Scientist: The starting design is a 69-residue helical minibinder against a DUF3168 domain-containing protein from Bacillales.

The target: MTPVMLMMALKEFLVKELADDAATIPAVHLGALPSKTAATRDDPVFPLIIIRPMEGDSDKDESRAQVKLLFGTQSEDDSGFIDVLNLMERVRILLMRQRIIDKKFRIEPDWKWKFLEDQPEPQWICQAVTTWTLPQIRQEVIL

The starting binder: SEATRKFQKALRNYQRAMAFLSGRLAEVKGSNGEISEEEKREKIEDIKDMMLIATYAFKMSTLKYQASQ

Folding the sequences together gives this model.
Amino acid sequence: MTPVMLMMALKEFLVKELADDAATIPAVHLGALPSKTAATRDDPVFPLIIIRPMEGDSDKDESRAQVKLLFGTQSEDDSGFIDVLNLMERVRILLMRQRIIDKKFRIEPDWKWKFLEDQPEPQWICQAVTTWTLPQIRQEVIL
Amino acid sequence: SEATRKFQKALRNYQRAMAFLSGRLAEVKGSNGEISEEEKREKIEDIKDMMLIATYAFKMSTLKYQASQ
């Protein structure tokens, strides 16, 4: 439940914050297939962000989850990789400035990113792995 | 039509991306001894993530085209 709440909160945050740009608004997706409702909009397919859960753990002291962000842009020109790296950097800045989303999900400072050498042009792709501290679920009183 | 041309371009881009990525995937899976098994698994996962983006983009393009008909 809590990792799903993180992913939904993250999507809502990114859609809101990226909508304030003058540039094209990225389509932000949870790692599910596109909805039929989204398919009838005029929104472009690229740029896009896919939010994917990776793994998580919990112990008595903390609960953590890893979330992978996939960034995609499409450009025919030779500098197309710049667009995807700029998209990723804008998201990094937004998250690291905010630190806590939905009043309960704290992003850890680590930001592991990759720009892969085997790009399927004209699509340009990079990824970042983020780590989040979640609200801890306390053990209830034994009855 | 404009919708048909956009969809045909999306199909070509998808086919090109998947052919390229499938070739790289096969090359990584067939490598022997030059990289660790952990590195190999990581590269395979990375290529699959790129395939996911290409697949998602094409499915979105297909749905938008179907809605335009």

How does it sit?

Colleague: The structures and binding effects here are all computed, so treat them as a model's plausible guesses, not measurements. Helix 2 does most of the work. Its D46 and D49 form salt bridges, the first with target K114 and the second with target R52 and K68. Binder M50, I53 and A57 cover a hydrophobic patch that includes target F46, L116 and I125, while Y56 and M60 reach the target loop around P34. Helix 1 lies along another target loop, from D118 to P122.

Scientist: Each round edits the best design so far, the template. What does A17S do?

Colleague: It is predicted to improve binding, so it becomes the template. On helix 1, alanine only grazes target P120, whereas serine hydrogen-bonds to target Q123. The hydroxyl plausibly supplies a polar partner with little added bulk.

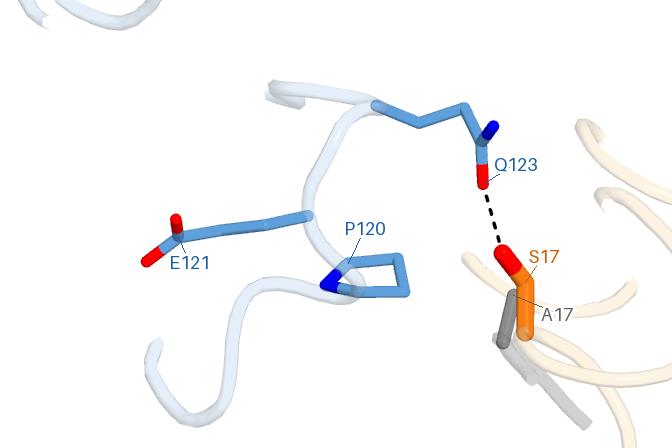
A17S beside target P120 and Q123, with the old side chain gray, the new one orange and target residues blue. Only one of the repeated predictions is pictured each time, with dashes for its possible hydrogen bonds; some don't hold up in repeat predictions, and the text doesn't count them.

Scientist: What about A57Y, on helix 2?

Colleague: That is predicted to impair binding, and the template stays. Alanine rests against target F46. Tyrosine keeps that contact, reaches target V45 and hydrogen-bonds to target Q74. But binder S17 loses its hydrogen bond, and binder Y14 and F20 leave target F46 and P120, respectively. The large ring may win local contacts at the expense of how helix 1 sits.

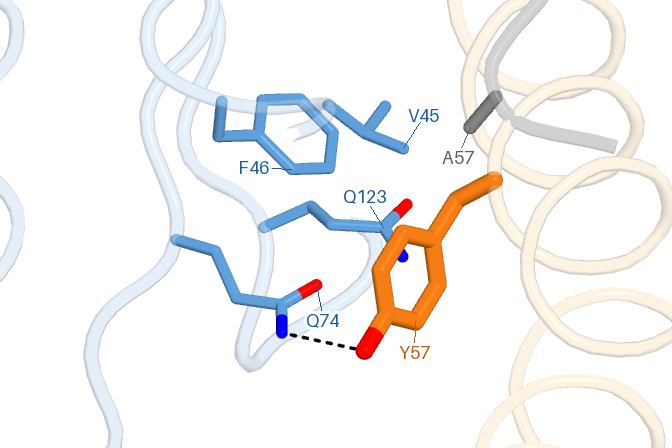
A57Y with target V45, F46 and Q74.

Scientist: And L21K?

Colleague: Predicted binding is about the same, so it isn't kept. Leucine packs against target P120, while lysine hydrogen-bonds to the backbone of target D118. The binder shifts, gaining salt bridges elsewhere but losing the S17 hydrogen bond. The gains and losses seem to cancel.

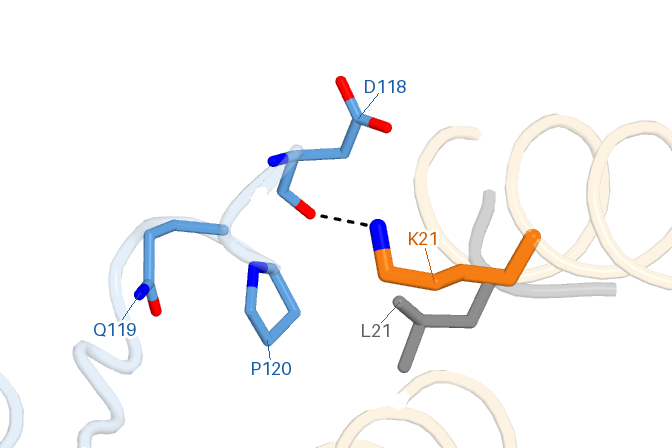
L21K near target D118, Q119 and P120.

Scientist: How does L63V fare?

Colleague: It is predicted to impair binding severely and is dropped. Near the end of helix 2, leucine just brushes target S35 and valine just brushes target T37, which hardly explains so large an effect. Further away, binder Y56 loses its hydrogen bonds to the backbone of target L30 and G31, and its packing on target I50. That disturbance may contribute.

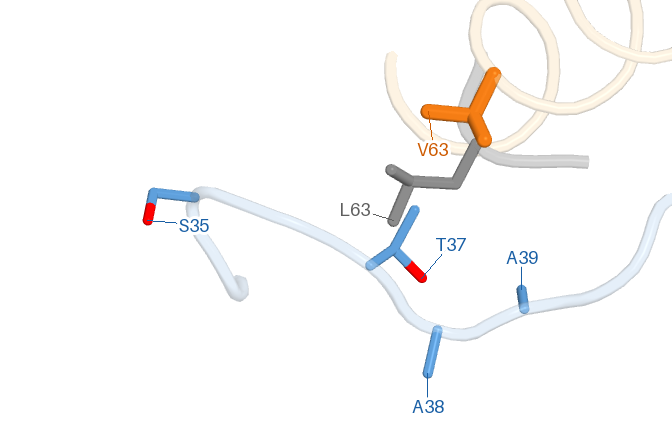
L63V alongside target S35 and T37.

Scientist: What happens with M60D?

Colleague: The model predicts improved binding, and D60 joins S17 in the template. Methionine lies against target H29 and V45. Aspartate keeps the V45 contact and forms a salt bridge with target K36, so an acid appears to suit this lysine-bearing loop. The whole binder also shifts, and the benefit may be spread out: its K9 pairs with target E76 and its E45 with target K68. Binder S17 gives up its hydrogen bond and now rests on target P120.

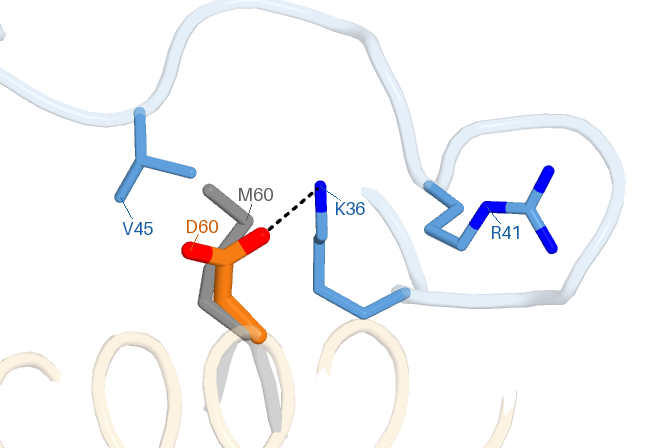
M60D with target K36, R41 and V45, the old binder laid onto the new pose.

Scientist: What does S17V do in that pose?

Colleague: Binding is predicted to be greatly impaired, so serine stays. Valine touches target Q123 as well as P120, but binder E45, M50 and L52 lose contacts with target R52, E117 and L33, respectively. I infer that a larger, branched side chain fits poorly against this loop, and that helix 2 feels the displacement.

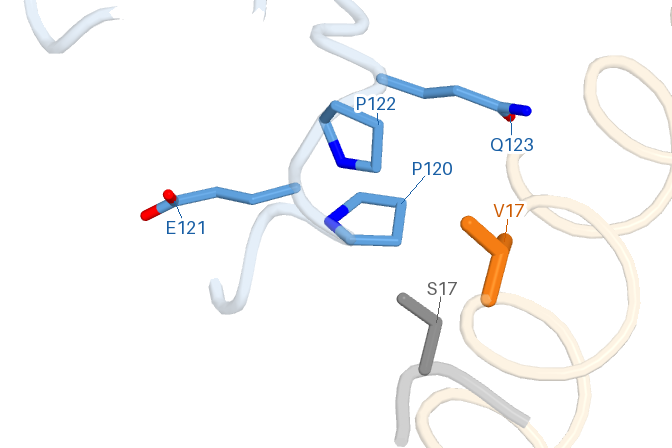
S17V against target P120 and Q123.

Scientist: And F20Y, a turn along helix 1?

Colleague: It makes no real difference to predicted binding and isn't adopted. Either ring packs on target D118, and tyrosine adds a hydrogen bond to it. That bond may do little more than replace one to water.

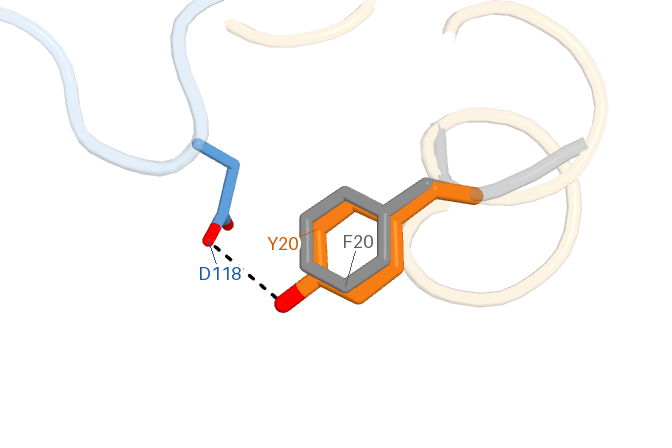
F20Y next to target D118.

Scientist: What about F20K+L52E?

Colleague: Together they are predicted to improve binding, and both enter the template. Lysine keeps phenylalanine's contact with target D118 and adds a hydrogen bond to the backbone of target Q119. On helix 2, glutamate still packs on target L33 as leucine does, but also hydrogen-bonds to its backbone and forms a salt bridge with target R52, which binder E45 lets go. Both sites offer polar partners that the hydrophobic residues couldn't use, though this round can't divide the credit.

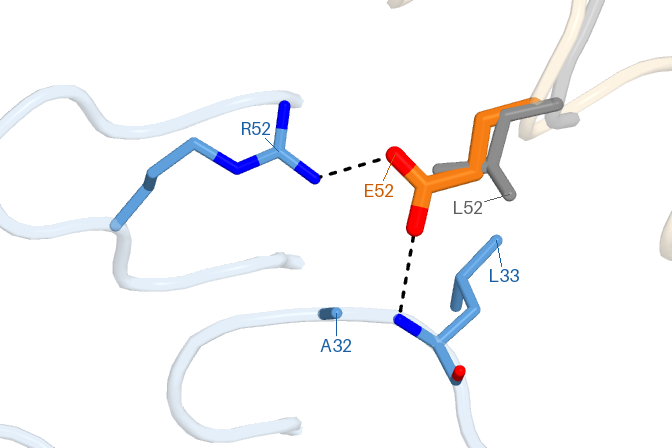
L52E with target A32, L33 and R52.

Scientist: How about N13K+E45Q?

Colleague: Predicted binding holds level, and neither is carried forward. Like asparagine, lysine 13 lies on target P122. It also pairs with target E76, but binder K9 loses that same partner. Glutamine 45 gives up glutamate's salt bridge to target K68 and only skims it. One lysine apparently stands in for another, and the E45 bridge looks dispensable in this combination.

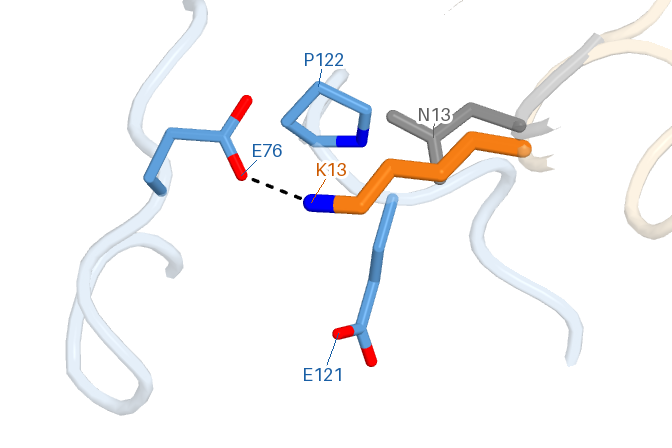
N13K near target E76 and P122.

Scientist: What comes of S17A+M50A?

Colleague: The pair is predicted to leave binding roughly unchanged, so the template stands. Alanine 17 rests on target P120 just as serine does, suggesting that the hydroxyl matters little in this pose. Alanine 50 keeps target P120 but loses methionine's reach to target L116 and I125. New contacts, from binder L21 to target D118 and binder K43 to target E117, may compensate.

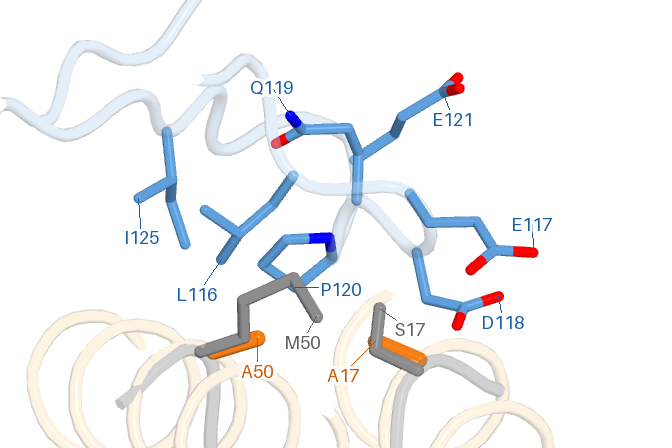
M50A and S17A with target L116, P120 and I125.

Scientist: And M50L alone?

Colleague: Again the prediction barely moves, and methionine stays. Leucine covers the same target residues, L116, P120 and I125, as one might expect from a hydrophobic side chain of similar size.

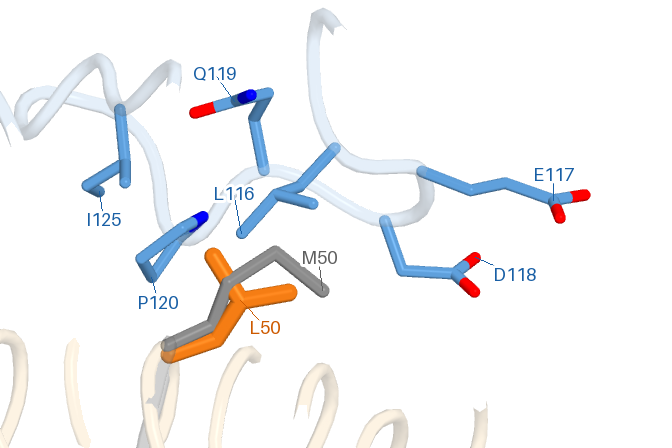
M50L among target L116, P120 and I125.

Scientist: What does S17L do?

Colleague: A large impairment of binding is predicted, and the edit is discarded. Leucine sits on target P120 as serine does, but its neighbors pay. Binder K9 loses target E76, N13 leaves target P122, and K20 trades its backbone hydrogen bond for a salt bridge with target D118. With alanine and serine tolerated and valine and leucine costly, size is the likely limit here.

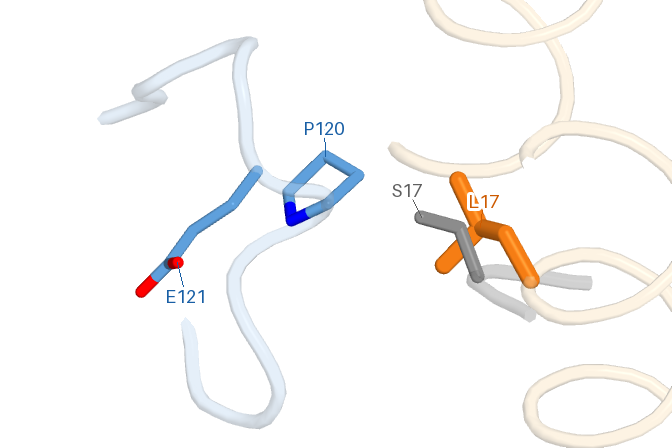
S17L beside target P120 and E121.

Scientist: How does E52Q compare?

Colleague: It comes out about even in predicted binding, so glutamate remains. Glutamine preserves the packing and backbone hydrogen bond with target L33. It loses the salt bridge to target R52, which binder E45 picks up again. The charge at binder position 52 therefore seems optional, at least with another acid nearby.

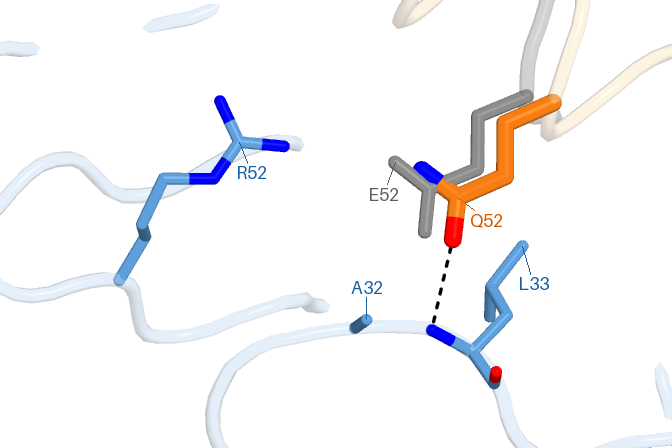
E52Q with target L33 and R52.

Scientist: And A54T, in the middle of helix 2?

Colleague: Binding is predicted to stay much as it is, and the template does too. Threonine keeps alanine's contact with target P120 and hydrogen-bonds to target Q123, while binder I53 loses its packing on that glutamine. This may simply exchange one contact for another.

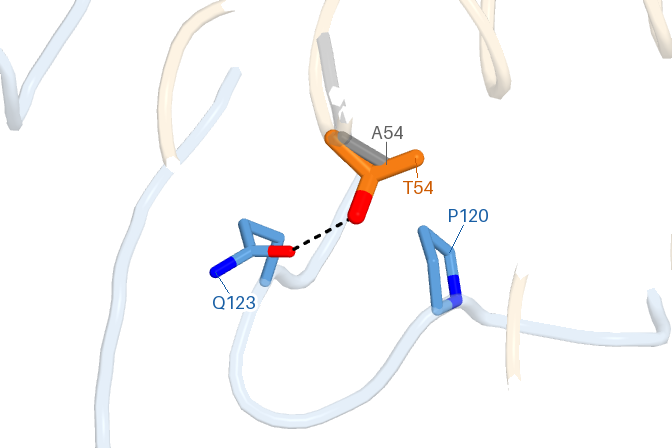
A54T near target P120 and Q123.

Scientist: What about A54V+L63I?

Colleague: No appreciable change in binding is predicted, and neither is kept. Valine 54 sits on target P120 like alanine, and isoleucine 63 matches leucine's contacts with target K36, T37 and R41. Isoleucine branches near the backbone just as valine does, so branching alone probably doesn't explain L63V, which was also made in an earlier pose.

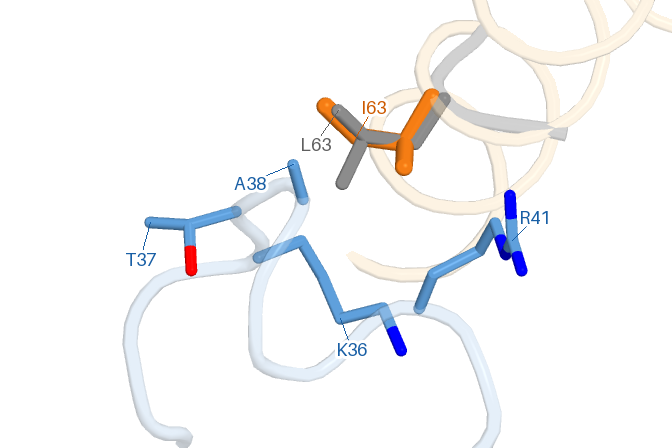
L63I against target K36, T37 and R41.

Scientist: What happens with A67Y?

Colleague: Its predicted effect on binding is negligible, so alanine stays. At the tip of helix 2, alanine touches target R41, and tyrosine extends to target A38 as well. There seems to be room for a ring at this edge, but little reward for it.

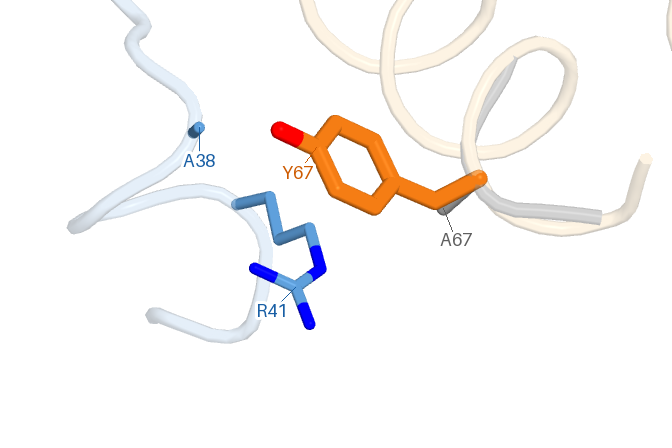
A67Y with target A38 and R41.

Scientist: And L63Q?

Colleague: Predicted binding is essentially level, and leucine is retained. Glutamine keeps the contacts with target K36, T37 and R41 and adds a hydrogen bond to the backbone of target A38. In this pose, reaching the loop may matter more than being hydrophobic.

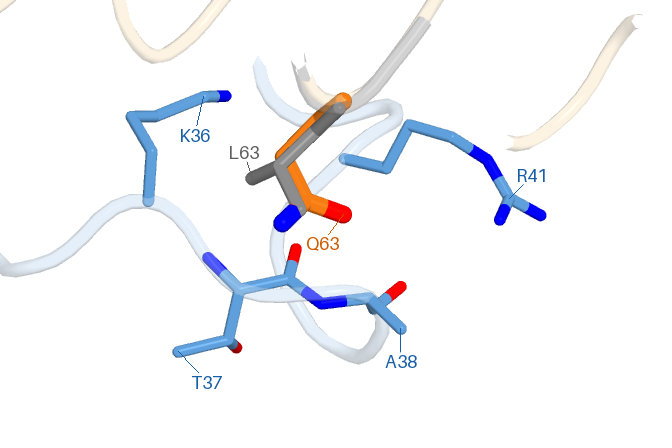
L63Q with target K36, T37, A38 and R41.

Scientist: Which design comes out best overall?

Colleague: The template carrying A17S+F20K+L52E+M60D. It is predicted to bind far better than the start, and the model is confident in its interface.

Its sequence: SEATRKFQKALRNYQRSMAKLSGRLAEVKGSNGEISEEEKREKIEDIKDMMEIATYAFKDSTLKYQASQ

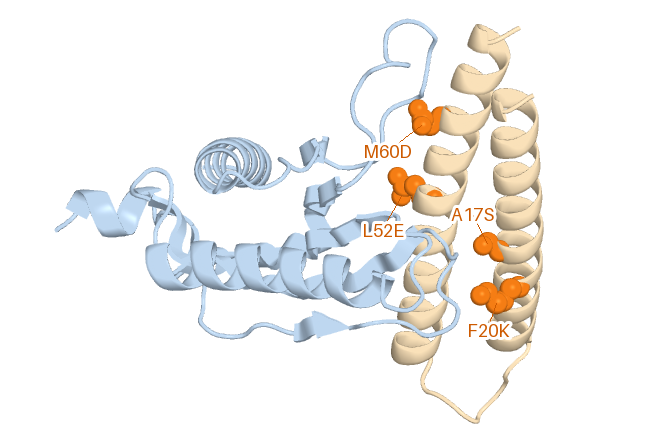
The final complex, target pale blue and binder pale orange, with side chains that differ from the start as orange spheres.

Scientist: So what does this target want from a binder?

Colleague: The predictions favor a helix with a hydrophobic center and polar flanks. Binder I53, Y56 and A57 form that center around target F46, L48 and I125, while D46 and D49 meet target K114, R52 and K68. Of those, only A57 is probed by an edit, so the others' importance is inferred from contacts. Position 50 accepts methionine or leucine, and even alanine alongside S17A.

On the flanks, the predictions favor aspartate at binder position 60, facing target K36. They also favor lysine at 20, by the target's D118 loop, together with glutamate or glutamine at 52, where it can hydrogen-bond to the backbone of target L33. Binder positions 54 and 67 tolerate the larger residues tried, and 63 takes leucine, isoleucine or glutamine.

Keep binder position 17 small, as serine or alanine. Avoid valine or leucine there and tyrosine at 57, and be wary of valine at 63. An added hydrogen bond or contact often brings no predicted gain in binding, so judge it by what the rest of the interface gives up.